# Mutating a minibinder against a 14-3-3 protein

The target is a eukaryotic 14-3-3 domain-containing protein: MSPAESSREDNVYMAKLAEQAERYEEMVEFMEKVAKTVNVEELTVEERNLLSVAYKNVIGARRASWRIISSIEQKEESRGNEDHVSLIKKYRGKVEAELSKICDGILQLLDSHLVPSTTIAESKVFYLKMKGDYHRLGLALNFSVFYYEIVNSPDRACSLAKQEDAGDEIKEAPKHESGGQE

The starting binder has 69 residues: SMLKYIIAFIKVFAKYGKKFLDLIKNGGSRKEFILALKQFLFELQNTIWDMLMGESDEDLEEYRRRRRQ

Predicted starting complex, target first:
């Protein structure tokens, strides 16, 4: 067994250990090392699953944090606690940046290493499904950032309200709700 | 299934439709309208997020369940 094969096997072992210990950032690090050896040998079914699970866990934690932080932001705003809202917005922005970075990282790994290196149809289908998952996450994040930029921009919202011919995004929400579909 | 997401969208639109109508009827302030809009967009975004990521979330939970055994 060569040192490179032993190192790959060690990284897979450590990824499984990190998973059991719920240390998912380290699990990702170990599996990234494994994934960058695909020029030597393609990922096995087990290795592909470990990589996918590692990224889903780190992203899932940030998605959960984002929802909690955003919910608290809304509550503090309804209470008029402007200083807290300002702090919470900065903290939410940090989580959004982490999500974007992790998403870009796995997509780059897929596009630069995993998809180009695969010769096995089952592996290619797996990677394309993974890629689809992270493109959907990117779309969801873009919607989140866009909506919060509109809603958290009082000067633009105030200007739009004064114009009364403001963009459809704000007027669509009231029209939908006032449409009397009840 | 897709049906549960359609129902979730209908619920969000109905809830906030009623809320905006109540604000109009009761002479709601600009601040109250902006807050209601923020709440609507937050719930709409969560519903969109759940729809786009639902299959991936279910796959992860199934995997976690198998690993705990």
């Amino acid at each position: 067994m060569s040192p490179a094969e032993s190192s790959r096997e060690d990284n897979v072992y450590m990824a499984k250990l990190a998973e059991q210990a719920e240390r998912y950032e380290e699990m990702v690090e170990f599996m990234e090392k494994v994934a960058k050896t695909v020029n030597v040998e393609e990922l096995t079914v087990e290795e592909r699953n470990l990589l996918s699970v590692a990224y889903k866990n780190v992203i899932g934690a940030r998605r959960a944090s984002w929802r909690i932080i955003s919910s608290i932001e809304q509550k503090e705003e309804s209470r008029g606690n402007e200083d807290h809202v300002s702090l919470i917005k900065k903290y939410r922005g940090k989580v959004e940046a982490e999500l974007s970075k992790i998403c870009d990282g796995i997509l780059q790994l897929l596009d630069s290493h995993l998809v180009p290196s695969t010769t096995i149809a089952e592996s290619k289908v797996f990677y394309l499904k993974m890629k689809g998952d992270y493109h959907r996450l990117g779309l969801a994040l873009n919607f989140s950032v866009f909506y919060y930029e509109i809603v958290n921009s009082p000067d633009r919202a105030c200007s739009l309200a004064k114009q009364e011919d403001a963009g459809d995004e704000i007027k669509e929400a009231p029209k939908h709700e006032s449409g009397g579909q009840e | 299934s897709m049906l549960k997401y359609i129902i979730a969208f209908i619920k969000v639109f109905a809830k906030y439709g009623k809320k905006f109508l109540d604000l109009i009827k009761n002479g709601g302030s600009r601040k109250e309208f902006i807050l209601a809009l923020k709440q609507f967009l937050f719930e709409l975004q969560n519903t969109i997020w759940d729809m786009l990521m639902g299959e991936s979330d279910e796959d992860l939970e199934e995997y976690r369940r198998r690993r705990r055994q």

The binder's second helix lies along a helical site that combines basic target residues (Lys56, Arg63, Arg67, Lys129) with nonpolar and aromatic ones (Leu137, Ala140, Tyr147, Val151). All structures and outcomes here are computed, with no experiment behind them. Each variant is made from, and compared with, the best design so far, called the template.

## Lys38Asn

Q: What does Lys38Asn do to the design?

A: It ranks lower. Lys38 forms a salt bridge with the target's Glu77 and rests against Val151. With asparagine, the binder cannot be placed reliably, perhaps because the side chain is shorter and uncharged.

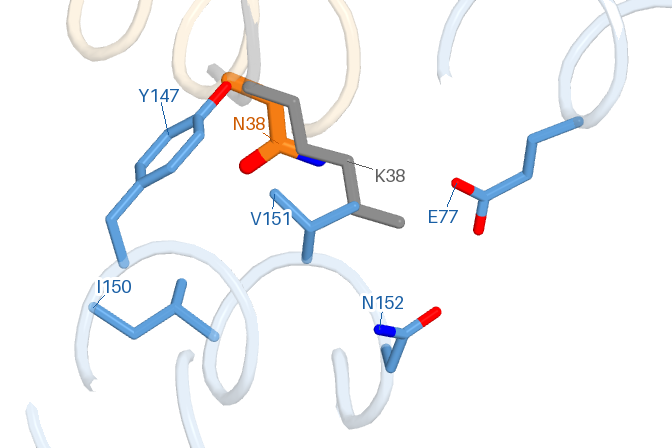
Lys38Asn, with the old side chain gray, the new one orange, and target residues including Glu77 and Val151 blue. Throughout, dashed lines are the polar contacts of just the one model drawn; the discussion ignores those that don't recur across predictions.

## Lys38Glu

Q: How does the charge reversal Lys38Glu fare?

A: Computed binding goes down, and the binder's position becomes uncertain. Glutamate may repel the target's Glu77, which lysine attracts, although the asparagine result suggests that losing lysine is enough to hurt.

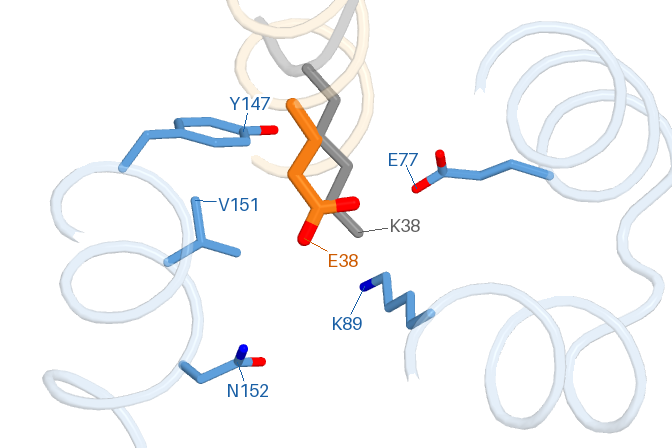
Lys38Glu beside target Glu77, Lys89 and Val151.

## Leu44Ile

Q: Does the isomer swap Leu44Ile matter?

A: It is predicted to be harmful. Leu44 has no consistent target partner, so contacts do not explain why the variant lacks a dependable pose.

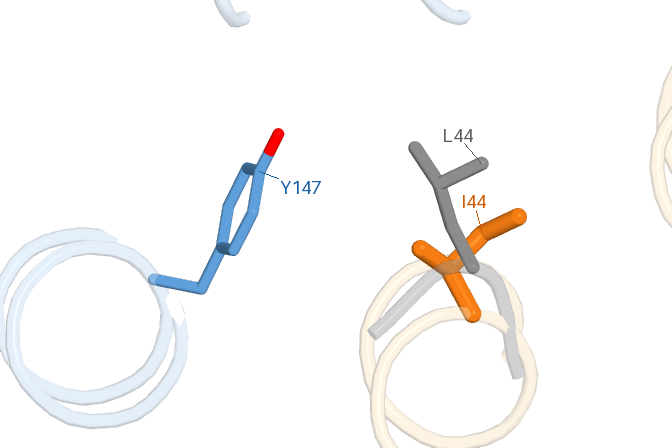
Leu44Ile, overlaid on the template's pose, with target Tyr147.

## Phe42Trp

Q: What happens when Phe42Trp enlarges an aromatic side chain?

A: The variant ranks higher and becomes the template. Phenylalanine lies against the target's Ser70, Ser71 and Gln74. Tryptophan keeps both serines and hydrogen-bonds to Ser70, suggesting that a ring with an NH donor suits this polar patch. Elsewhere, binder Leu60 gains target Val53, while binder Leu41 loses target Val151.

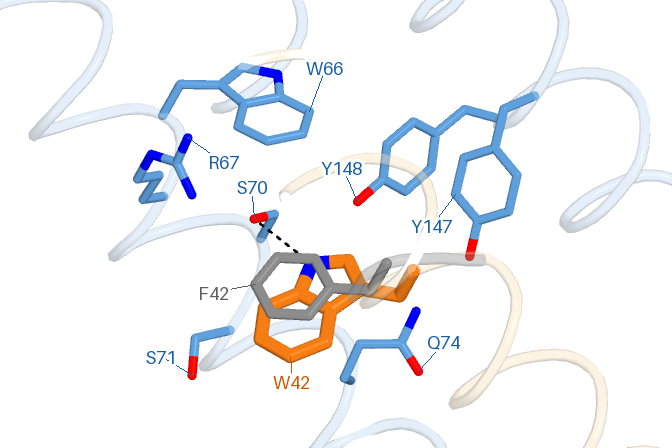
Phe42Trp among target Arg67, Ser70, Ser71 and Gln74.

## Ile24Trp/Phe33Tyr/Asp57Asn

Q: What comes of Ile24Trp/Phe33Tyr/Asp57Asn?

A: The rank is about the same, and the template stays. Ile24, on the first helix, only grazes the target, and neither Trp24 nor either residue at 33 engages it steadily. Asn57 gives up aspartate's salt bridge to target Arg63, but in the shifted pose binder Asn46 hydrogen-bonds to that arginine, possibly compensating.

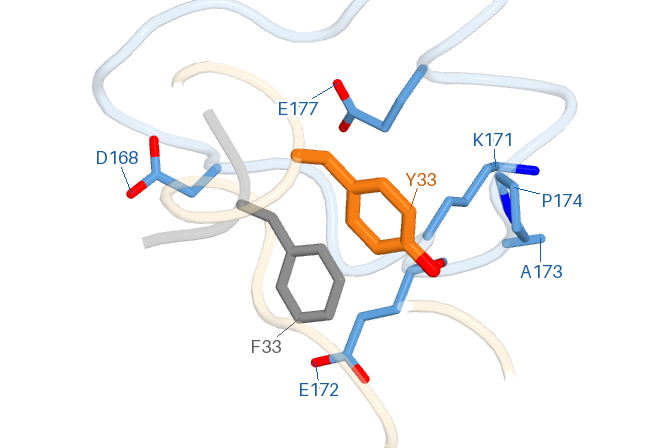
Phe33Tyr with target Lys171, Glu172 and Pro174.

## Leu41Lys

Q: How does Leu41Lys affect the design?

A: Computed binding drops sharply. Leu41 sits against the target's Tyr147, whereas the lysine variant finds no reliable placement. A charge is probably costly where a hydrocarbon side chain covers an aromatic ring.

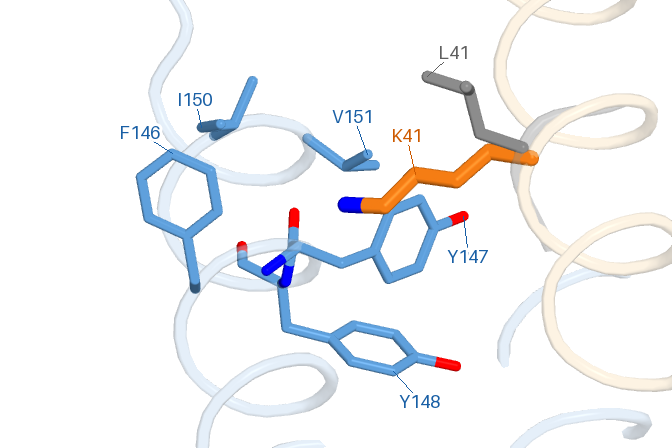
Leu41Lys, overlaid on the template's pose, with target Tyr147 and Val151.

## Lys31His/Lys38Arg/Gln45Phe

Q: Where does Lys31His/Lys38Arg/Gln45Phe rank?

A: Far lower, with no trustworthy pose. In the template, Lys31 touches target Glu182, Lys38 pairs with target Glu77, and Gln45 meets target Trp66 and Ser144. Phenylalanine might crowd that last spot, but this variant cannot apportion the blame.

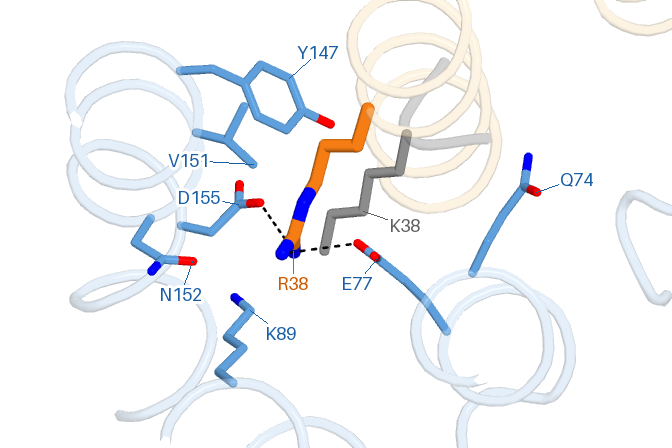
Lys38Arg with target Glu77, Val151 and Asp155.

## Phe33Trp/Asp50Gln/Met53Val

Q: What is the effect of Phe33Trp/Asp50Gln/Met53Val?

A: The predicted effect is strongly negative, and no clear binding mode emerges. Phe33 has no steady partner, but Asp50 forms a salt bridge with target Arg67, and Met53 reaches target Arg63 and Leu137. Losing either the charge or the reach could be responsible.

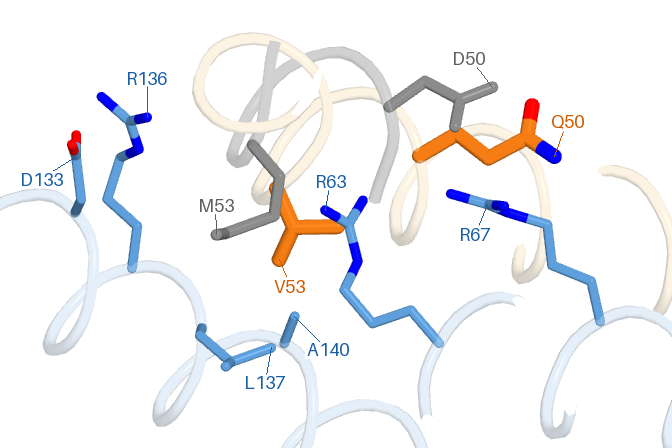
Met53Val and Asp50Gln with target Arg63, Arg67 and Leu137.

## Leu41Met/Asp50Ile/Leu60Met

Q: And Leu41Met/Asp50Ile/Leu60Met?

A: It is expected to hurt badly, leaving the pose in doubt. Leu41 covers target Tyr147, and Leu60 lies on target Val53 and Lys56. Methionines keep those positions nonpolar but reshape them, while isoleucine cannot replace Asp50's salt bridge to target Arg67. Any of these could contribute.

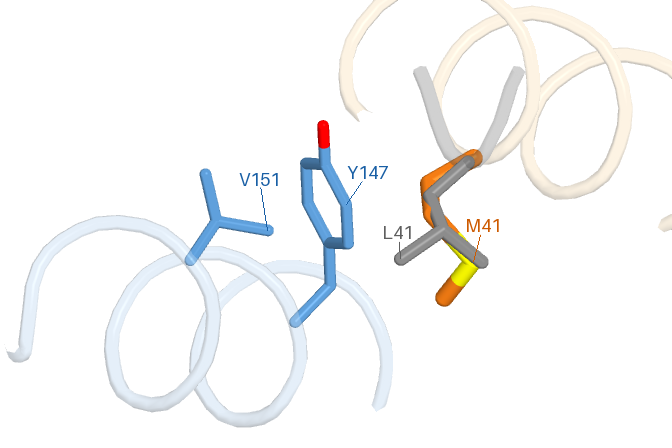
Leu41Met, overlaid on the template's pose, with target Tyr147 and Val151.

## Phe33Ile/Asp50His/Leu52Ile

Q: How does Phe33Ile/Asp50His/Leu52Ile compare?

A: It ranks far lower and cannot be positioned with confidence. Leu52 touches target Ala140 and makes a backbone hydrogen bond with target Arg136, which isoleucine's branching might disturb. Every variant that removes Asp50 fares poorly, hinting that its charge matters in this template, but none changes it alone.

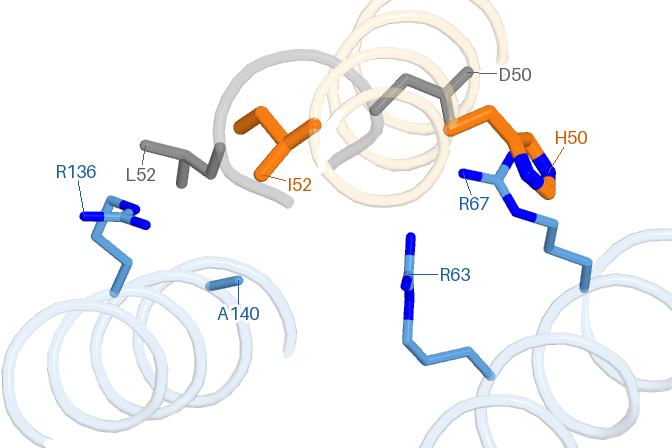
Leu52Ile and Asp50His, overlaid on the template's pose, with target Arg67, Arg136 and Ala140.

## Lys38Arg

Q: What does Lys38Arg do by itself?

A: Computed binding falls steeply, and the pose is unresolved. Arginine keeps the charge that pairs with target Glu77, so charge alone seems insufficient. Lysine's slimmer shape may fit better beside target Val151. This mutation could also account for the Lys31His/Lys38Arg/Gln45Phe result.

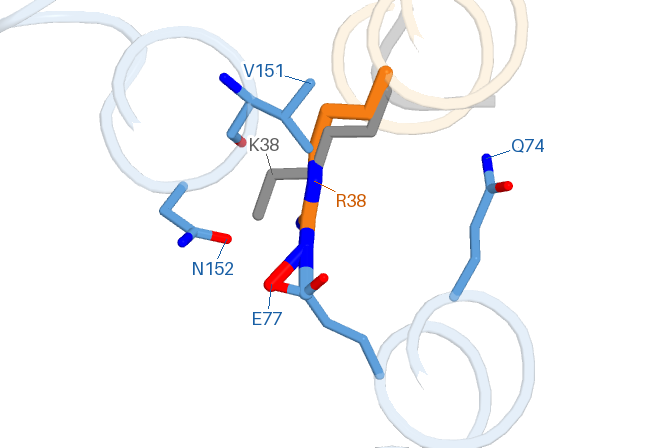
Lys38Arg with target Gln74, Glu77, Val151 and Asn152.

## Leu41Ile/Trp42Phe/Ile48Val

Q: What follows from Leu41Ile/Trp42Phe/Ile48Val?

A: The predicted effect is negative. Ile41 retains target Tyr147 and adds Val151, and Val48 still meets target Phe143. Phe42 regains target Gln74 but loses the hydrogen bond to Ser70. Undoing Phe42Trp is a plausible cause, though the other mutations may contribute.

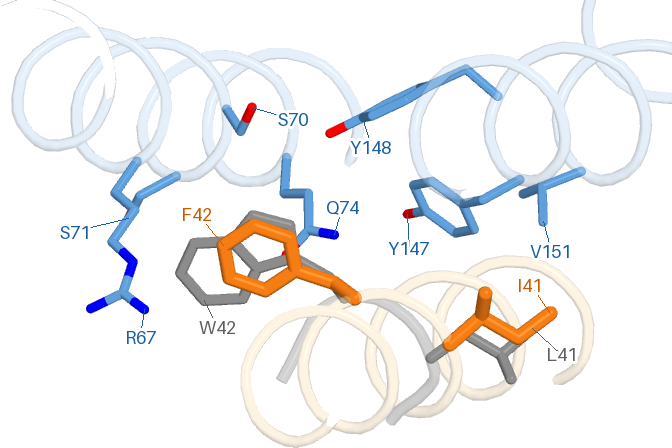
Trp42Phe and Leu41Ile with target Ser70, Gln74 and Tyr147.

## Met53Ile/Ser56Tyr/Asp59Tyr

Q: How does the design respond to Met53Ile/Ser56Tyr/Asp59Tyr?

A: It ranks lower. Ile53 loses methionine's contacts with target Arg63 and Leu137. Tyr56 leans on target Lys56, which serine only brushes, and Tyr59 trades salt bridges with target Lys56 and Lys129 for a hydrogen bond to Asn49. The binder shifts, and the new contacts apparently fail to repay the losses.

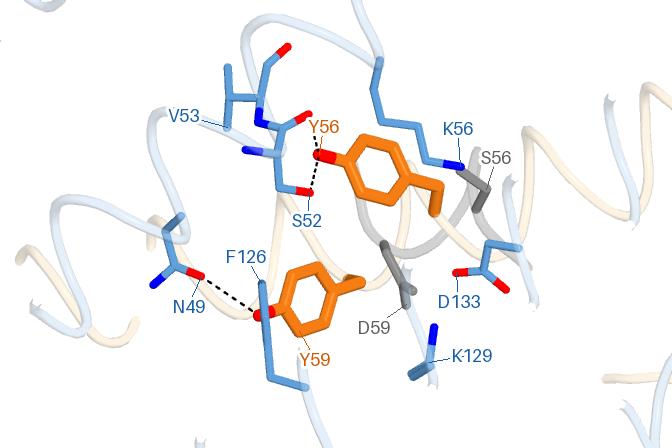
Ser56Tyr and Asp59Tyr with target Asn49, Lys56 and Lys129.

## Arg30Glu/Ser56Ile/Leu60Asn

Q: What about Arg30Glu/Ser56Ile/Leu60Asn?

A: Computed binding goes up greatly, making this the template. Where serine makes only glancing contact, Ile56 nestles against the target's Lys56, Asp133, Tyr134 and Leu137, probably filling an underused hollow. Asn60 keeps leucine's contact with target Val53 and adds a hydrogen bond to Ser52 and a backbone one to Asn49. Glu30 has no steady partner, but removes a positive charge near target Lys175.

The pose also moves, bringing binder Trp42 onto target Arg67 and binder Asn46 to target Arg63. No single mutation can take the credit.

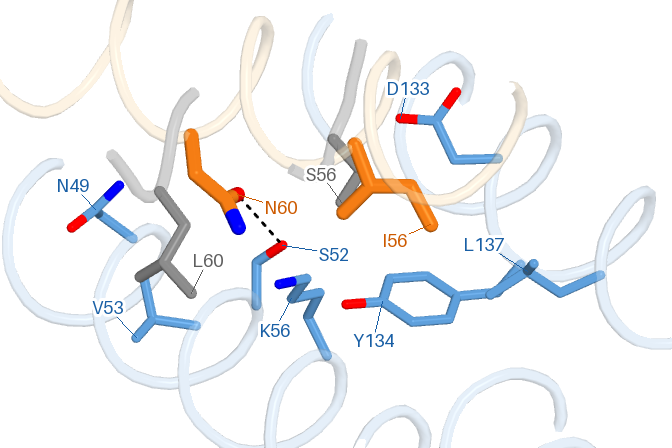
Leu60Asn and Ser56Ile, with the earlier binder overlaid on the variant's pose, near target Ser52, Tyr134 and Leu137.

## Lys38Leu/Met53Leu/Arg66Tyr

Q: How does Lys38Leu/Met53Leu/Arg66Tyr turn out?

A: It is predicted to be very harmful. Leu38 touches target Tyr147 and Ile150 but lacks lysine's polar links to Glu77 and Asn152. Leu53 keeps target Leu137 while exchanging Lys56 for Ile59 and Arg63, and Tyr66 loses a faint contact with target Val45. The binder shifts, pulling its Trp42 away from target Arg67, Ser70 and Ser71, which may explain part of the cost.

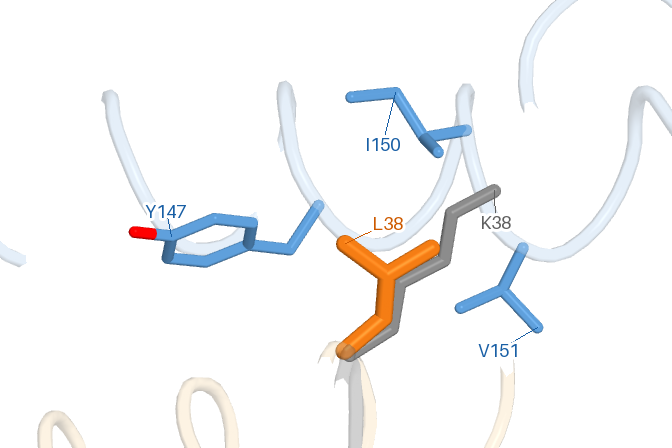
Lys38Leu, with the earlier binder overlaid on the variant's pose, near target Tyr147, Ile150 and Val151.

## Gln45Asp/Asp57Asn/Asp59Gln

Q: What does exchanging acids and amides through Gln45Asp/Asp57Asn/Asp59Gln do?

A: It is predicted to be helpful, and the mutations are kept. Asp45 preserves glutamine's hydrogen bond to target Ser144 and adds a salt bridge to Arg63. Asn57 and Gln59 replace salt bridges with hydrogen bonds to target Lys56 and Lys129, respectively, and Gln59 removes a negative charge near target Asp133. Better charge placement may explain the joint gain, which comes despite losing binder Lys38's salt bridge and Trp42's hydrogen bond.

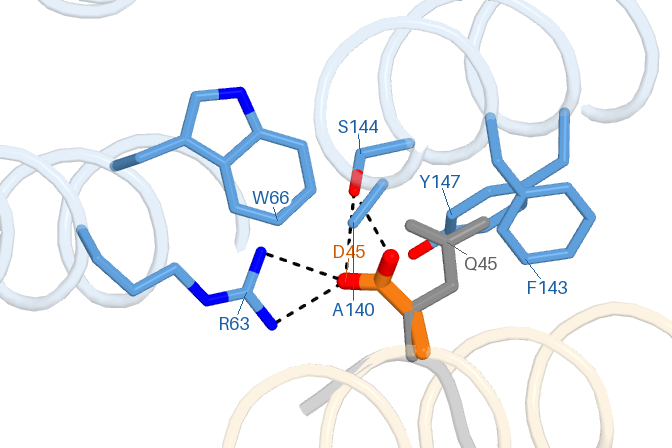
Gln45Asp with target Arg63, Ser144 and Tyr147.

## The resulting design

The best design combines Arg30Glu/Phe42Trp/Gln45Asp/Ser56Ile/Asp57Asn/Asp59Gln/Leu60Asn. It ranks far higher than the start, with a confidently predicted interface.

Its sequence is: SMLKYIIAFIKVFAKYGKKFLDLIKNGGSEKEFILALKQFLWELDNTIWDMLMGEINEQNEEYRRRRRQ

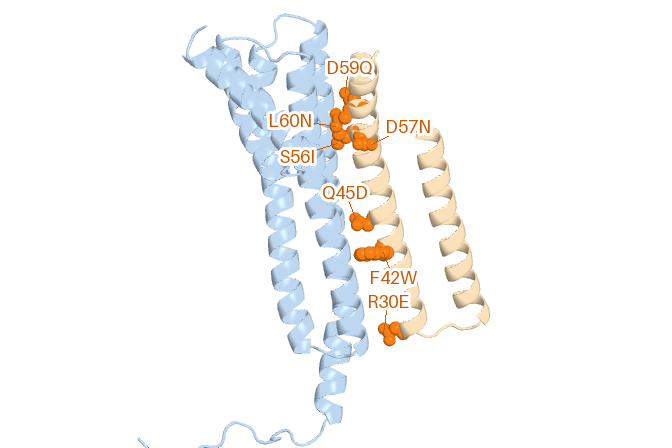
The final complex, with the target pale blue, the binder pale orange, and side chains that differ from the start as orange spheres.

## What this target wants

The predictions favor a helix with a nonpolar contact strip: Leu41 on target Tyr147, Trp42 on target Trp66, Arg67 and Ser70, and Trp49, Leu52, Met53 and Ile56 around target Leu137. Alongside it, they favor an acid at binder position 45 facing target Arg63, and neutral amides at 57, 59 and 60 for target Lys56, Lys129 and Ser52. The choices at 45, 56, 57, 59 and 60 are supported only in combination.

The predictions disfavor lysine at binder position 41, isoleucine at 44, and every tested replacement of Lys38, even arginine. With less certainty, since those mutations never come alone, they also argue against replacing the binder's Asp50 or Met53.